A binder for this site on an Arthrobacter STAS/SEC14 domain-containing protein faces two chemical tasks. It must satisfy the backbone hydrogen bonds of an exposed strand, and it must cover a neighbouring helix where greasy side chains lie among charged and polar ones.

The target sequence is: MDGQPQVTDVEAFTAGMRGSILWVKWSSSATVSEDMAVALIERADQICPNLCPPMLVELNGMVSLARGALHYFATGLNIAALALVGPSAVDRTLSQYFRQVHEPPFPTRHFEDHDEARAWLTNHPHSA

The starting design, a 63-residue minibinder, is: MSEEEYRRLNREINEAVAEAEAAWRADREPDPRVIRAFIRLVDQLPSGQTIFFDNGQRESFYN

Predicted starting complex, target first:
């Protein structure tokens, strides 16, 4: 069967290593659902098996979230530290909620500038 | 949860974010009551329920 490009779900996020940092960018139209949280965690494990890298997530444009996704991130990510990058009060407020309510086992900070986030992350050691 | 209650919670969540934003734009920390309200409101939603945010992508217009 000759394939034509299929109209499928737009990729909700991209993920890859940039230097020593696991870099994730959510699509501006994506809902961060529980299913998408599981998908991201699985992708991270595929990229960095048996590693504990620092992780940077671009939240620019966050418009929808299921709060249960945050539980999966807090319990399922095997990372050394998490930098959440986004310019909005939503990004910052969600970062505070995530830290206070879900208490992830890794340091988490919010930044408006991804250069500052990169600098903060490069000062953290890789997996203990 | 009724649809009416969901819409009210989603709106109040966004109101809490807007209040925190106003404080941060004024280079002040928001009243701790604002962040606590955000937490209490979000915790009332079922875990799989989507929250929609007014994240400031649109320019503010007078109401």
């Amino acid at each position: 069967m000759d394939g034509q490009p299929q109209v499928t779900d737009v990729e909700a996020f991209t993920a890859g290593m940039r230097g020593s940092i696991l870099w994730v960018k959510w699509s501006s139209s994506a809902t961060v659902s529980e299913d998408m949280a599981v998908a991201l965690i699985e992708r991270a494990d595929q990229i960095c098996p048996n590693l504990c890298p620092p992780m940077l997530v671009e939240l620019n444009g966050m418009v929808s979230l299921a709060r249960g996704a945050l539980h999966y991130f807090a319990t399922g990510l095997n990372i050394a530290a998490l930098a959440l990058v986004g310019p909005s009060a939503v990004d910052r407020t969600l970062s505070q909620y995530f830290r206070q309510v879900h208490e992830p086992p890794f340091p988490t900070r919010h930044f408006e500038d991804h250069d500052e986030a990169r600098a903060w992350l490069t000062n953290h050691p890789h997996s203990a | 949860m009724s649809e009416e209650e969901y819409r009210r919670l989603n709106r109040e969540i966004n109101e809490a974010v807007a209040e925190a934003e106003a404080a941060w734009r004024a280079d002040r920390e928001p009243d701790p009551r604002v962040i606590r309200a955000f937490i209490r409101l979000v915790d009332q939603l079922p875990s799989g329920q989507t929250i929609f945010f007014d994240n400031g992508q649109r320019e503010s217009f007078y109401n």

All structures and binding effects here are computed estimates that only experiments could confirm. Each mutant is compared with the reference, the best design so far, and substitutions always refer to binder residues.

Would you expect W24D, which replaces a first-helix tryptophan resting on target A89 and R92, to destabilise the complex? Yes, the complex is likely destabilised, and severely. The mutant has no reliable modelled placement. Aspartate could in principle pair with arginine, but probably cannot replace the ring's broad packing surface.

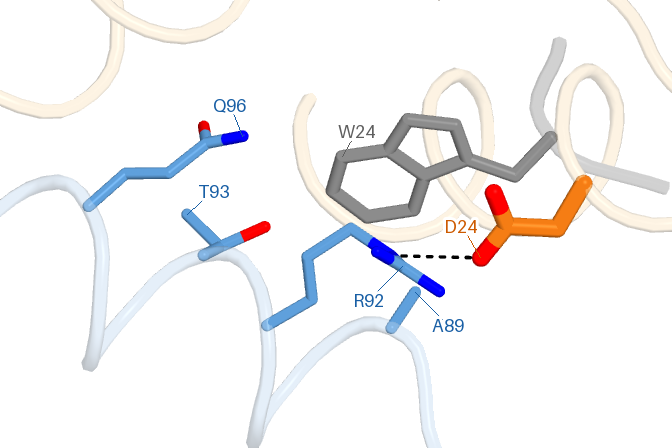
W24D is shown near target A89, R92, T93 and Q96, with the old side chain gray, the new one orange and target residues blue. Each close-up shows one of several predicted models, with close polar atoms joined by dashes; only those that persist from model to model count as bonds in the text.

The binder's loop residue S47 hydrogen-bonds to target E34 and pairs backbone to backbone with R67 and G68. Does S47D help or hurt? It hurts predicted binding. Aspartate trades those bonds for a salt bridge to R67. Binder D43 also bridges to R67 and Q49 pairs with its backbone, but these gains apparently do not repay the loss. A negative charge may also sit poorly near E34.

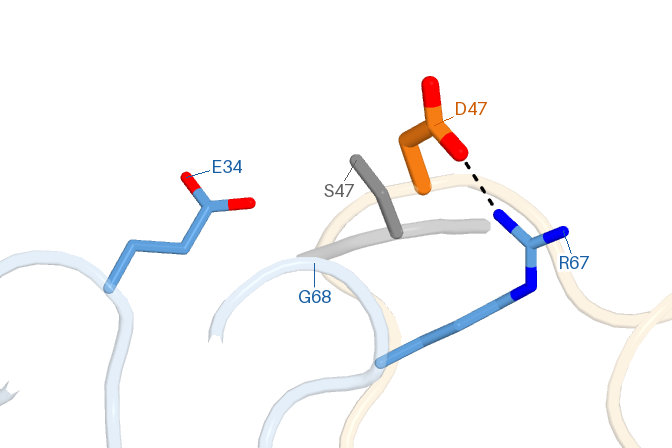
S47D is shown with target E34, R67 and G68.

In the binder's first strand, F53 pairs with the backbone of target V63 and lies against V63, V90 and L94. Does F53L send binding up, down or leave it flat? Sharply down, in the prediction. Leucine keeps the backbone bond but loses packing on V63, and binder S47 loses its hydrogen bonds. The smaller, branched side chain may seat the strand differently in this hydrophobic patch.

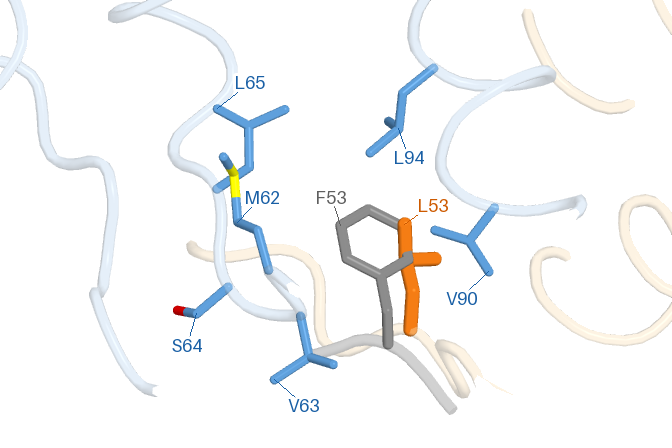
F53L is shown with target V63, L65, V90 and L94.

Would you expect I51L, at a first-strand residue whose backbone pairs with target L65, to destabilise the complex? Yes, it is predicted to. The pairing survives, although binder S47 loses its bond to target E34. Isoleucine branches close to the backbone and favors strands, so leucine may support this one less well.

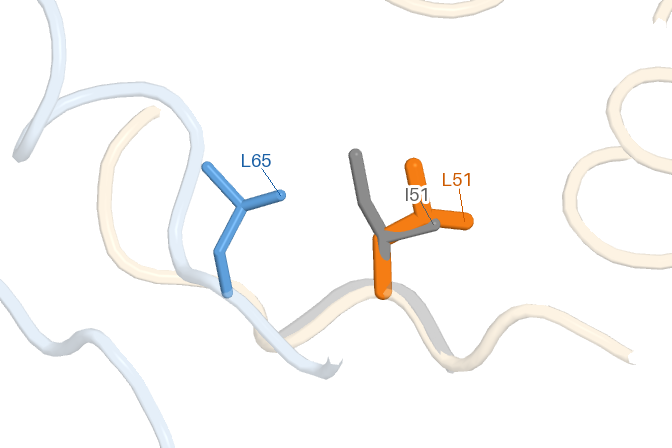
I51L is shown with target L65.

Does F53W, which enlarges the ring lying on target V63, V90 and L94, help or hurt? It hurts badly, by prediction. Tryptophan reaches further, adding S64, L65 and a hydrogen bond to D91, but the backbone bond to V63 disappears, as do binder S47's bonds to E34 and G68. The extra bulk plausibly pushes the paired strands apart.

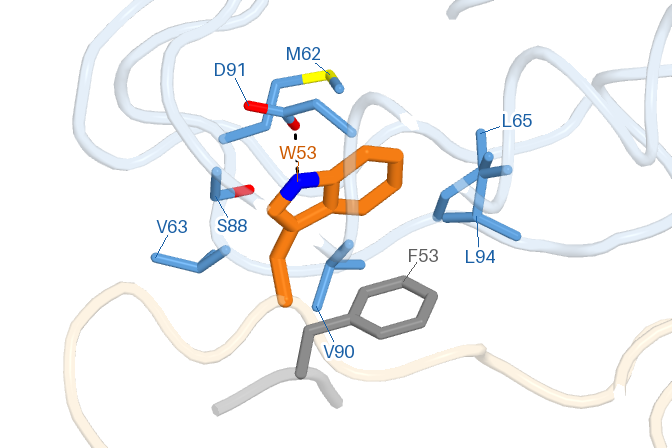
F53W is shown with target V63, L65, V90, D91 and L94.

E21, in the binder's first helix, leans on target A89. Is binding up, down or flat with E21M? Predicted binding is far down, and the mutant finds no dependable position on the target. Methionine might seem a natural partner for alanine, and the original contact does not explain so large a loss.

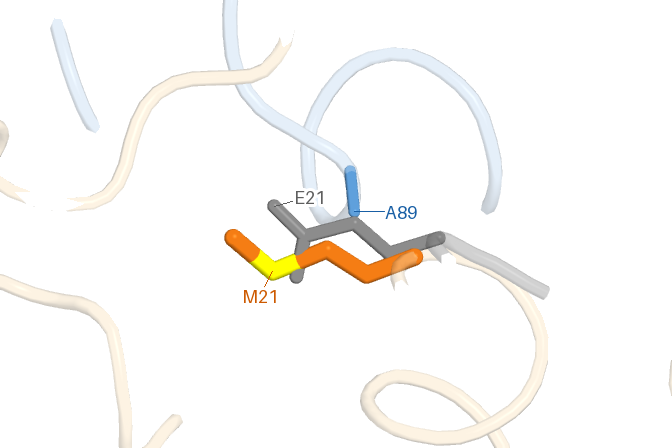
E21M is shown with target A89.

Would you expect V17I, which enlarges a first-helix residue touching target A89, V90 and T93, to destabilise the complex? Yes, the complex is likely destabilised. Isoleucine keeps the same partners and some packing appears elsewhere, while binder S47's bond to target E34 goes. There may be little room for the added carbon.

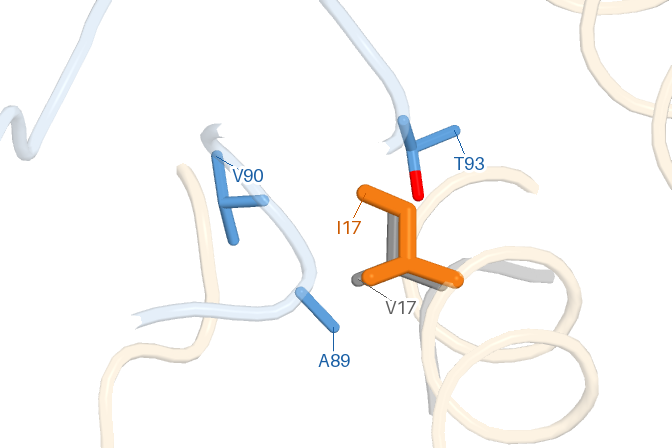
V17I is shown with target A89, V90 and T93.

Does F53V, which puts a small, strand-favoring residue in place of the ring on target V63, V90 and L94, help or hurt? It is predicted to hurt. Valine only grazes V63 and V90, the backbone bond to V63 is gone, and binder S47 lets go of E34 and R67. The contacts do not explain why this costs less than leucine or tryptophan.

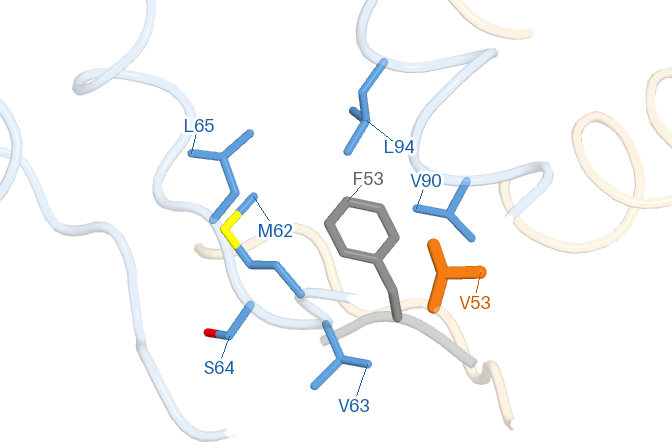
F53V is shown with target V63, V90 and L94.

I35, in the binder's second helix, just brushes target T93, Q96 and Q100. Up, down or flat: what does I35M do to binding? Up, according to the prediction. Methionine settles against T93 and Q96, although binder I39 loses contact with Q100. A longer, flexible chain probably reaches the carbon-bearing parts of these polar residues more easily. The I35M mutant becomes the reference.

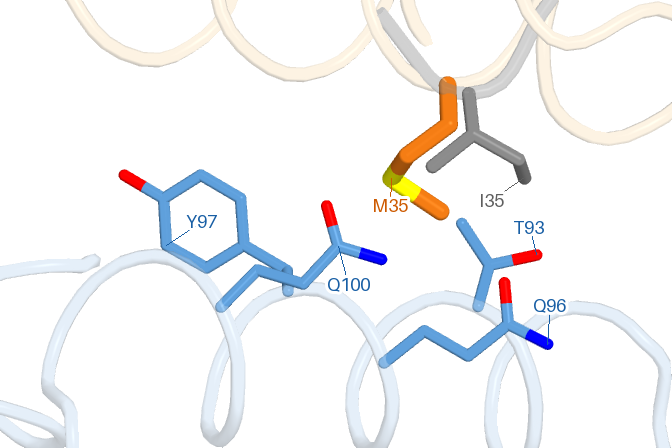
I35M is shown with target T93, Q96, Y97 and Q100.

Would you expect E21A, which shortens the glutamate resting on target A89, to destabilise the complex? Yes, a less stable complex is predicted. Alanine scarcely reaches A89. Since the long methionine also fares poorly, glutamate's charge or polarity may matter, though no contact shows how.

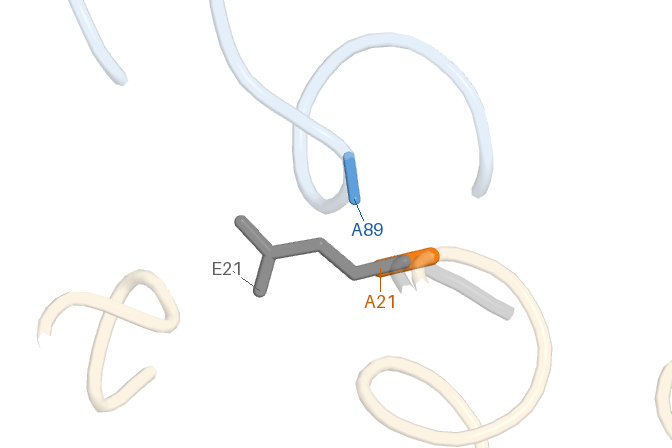
E21A is shown with target A89.

In this reference, binder W24 covers target T93 as well as A89 and R92. Does W24D help or hurt here? It hurts predicted binding greatly, again leaving no trustworthy arrangement of the complex. The methionine in the second helix apparently cannot make up for the missing ring.

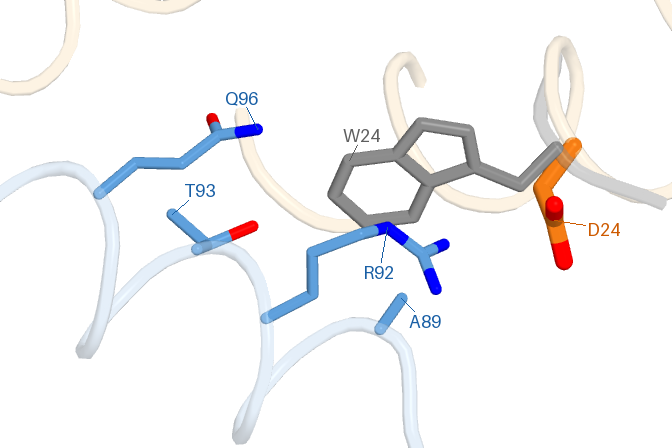
W24D in the I35M design is shown with target A89, R92, T93 and Q96.

Binder F53 now contacts target M62, V63, V90 and L94 and still pairs with the V63 backbone. Is binding up, down or flat with F53M? Far down, as computed. Methionine touches V63, S64, V90 and L94 but gives up M62 and the backbone bond. All four replacements lose ground, suggesting that this arrangement needs phenylalanine's size and flat shape as well as its hydrophobicity.

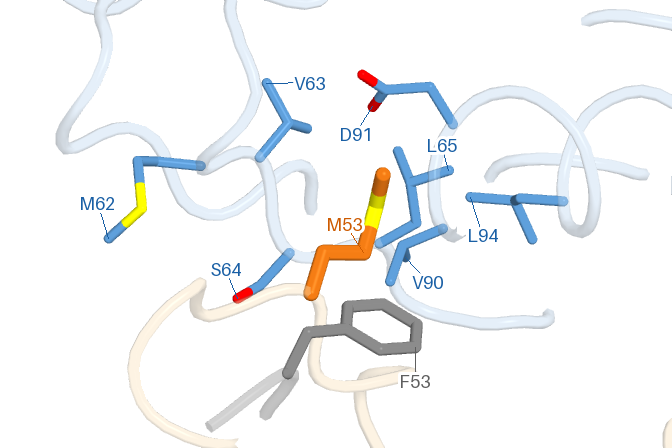
F53M is shown with target M62, V63, S64, V90 and L94.

Would you expect E59F, at a second-strand residue with no lasting target contact, to destabilise the complex? No, the complex is likely stabilised. Phenylalanine nestles against target M62, V63, S64, L65 and L94. Binder S60 gains hydrogen bonds to S64 and D43 a salt bridge to R67, while V42 loses its hold on R67 and Y97. The ring occupies much of the patch that F53 covered, suggesting that the binder shifts to present its second strand. This mutant, carrying I35M+E59F, becomes the reference.

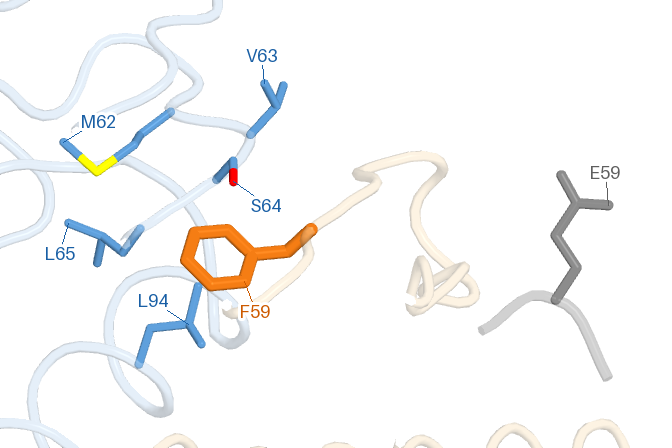
E59F is shown with target M62, V63, S64, L65 and L94, with the old binder laid onto the new pose.

D43, in the binder's second helix, forms a salt bridge with target R67 and a hydrogen bond with Y97. Does D43E help or hurt? Neither, as far as the prediction can tell. The longer glutamate keeps the bond to Y97 but drops the salt bridge, which suggests that this charge pair adds little. The reference stays.

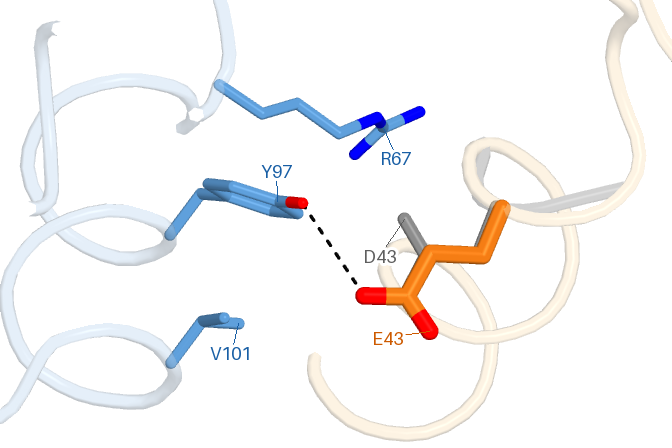
D43E is shown with target R67, Y97 and V101.

Binder F59 lies against target M62 through L65 and against L94. Does F59I send binding up, down or leave it flat? Predicted binding is about flat. Isoleucine keeps only M62 and S64, and binder Q57, S60 and D43 each lose a polar contact. However, V42 and L45 bond to target R67 again and V42 returns to Y97, which may offset the losses. The reference keeps F59.

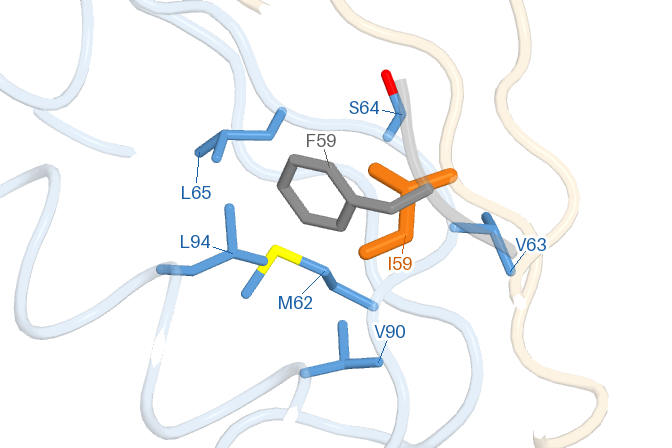
F59I is shown with target M62, V63, S64, L65 and L94.

Would you expect V17A, which trims the valine now touching target A89 and T93, to destabilise the complex? No, complex stability likely stays about the same. Alanine makes only a glancing contact with T93, and binder W24 loses A89. Together with V17I, this hints that the position tolerates shrinking better than growth, although the two substitutions are made in different references. V17 is retained.

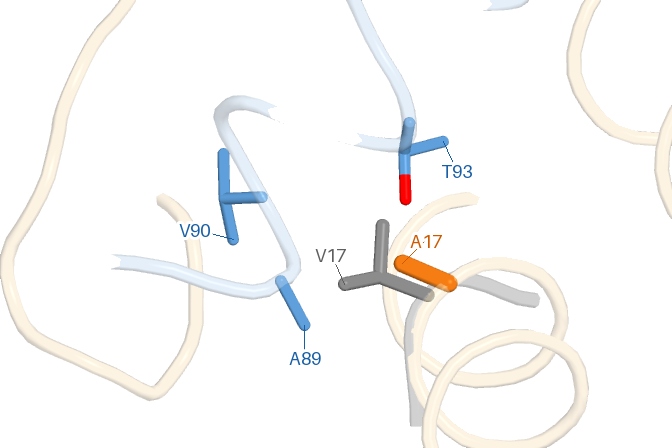
V17A is shown with target A89, V90 and T93.

The best design overall carries I35M+E59F and is predicted to bind far better than the start, with a confidently modelled interface.

Its sequence is: MSEEEYRRLNREINEAVAEAEAAWRADREPDPRVMRAFIRLVDQLPSGQTIFFDNGQRFSFYN

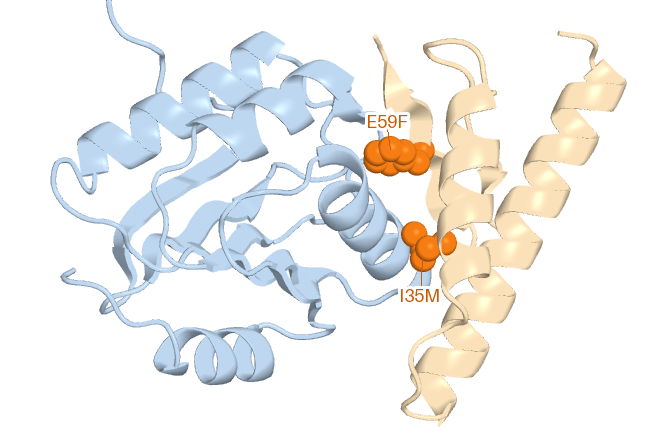
The final complex shows the target in pale blue, the binder in pale orange and the side chains changed from the start as orange spheres.

The predictions favor a binder that pairs a strand with the target's V63 to R67 edge and covers the adjoining hydrophobic patch. In the final model the second strand does this: binder S60 and Y62 supply backbone bonds, F61 lies on target R67, L94 and Y97, and position 59 suits a hydrophobic residue, either phenylalanine or isoleucine. Binder F53 touches only V90 by then, but phenylalanine is the preferred residue there while the first strand does the pairing.

Along the target helix, the predictions favor the binder's broad W24 ring over A89, R92 and T93, flexible M35 against T93 and Q96, glutamate at 21 and a small residue at 17. Binder F38 and I39 pack on target Y97, and either acid at 43 can hydrogen-bond to it. The substitutions to avoid are those that trade a packed ring or backbone pairing for a charge, add bulk where the fit is already close, or swap I51 for a residue less suited to a strand.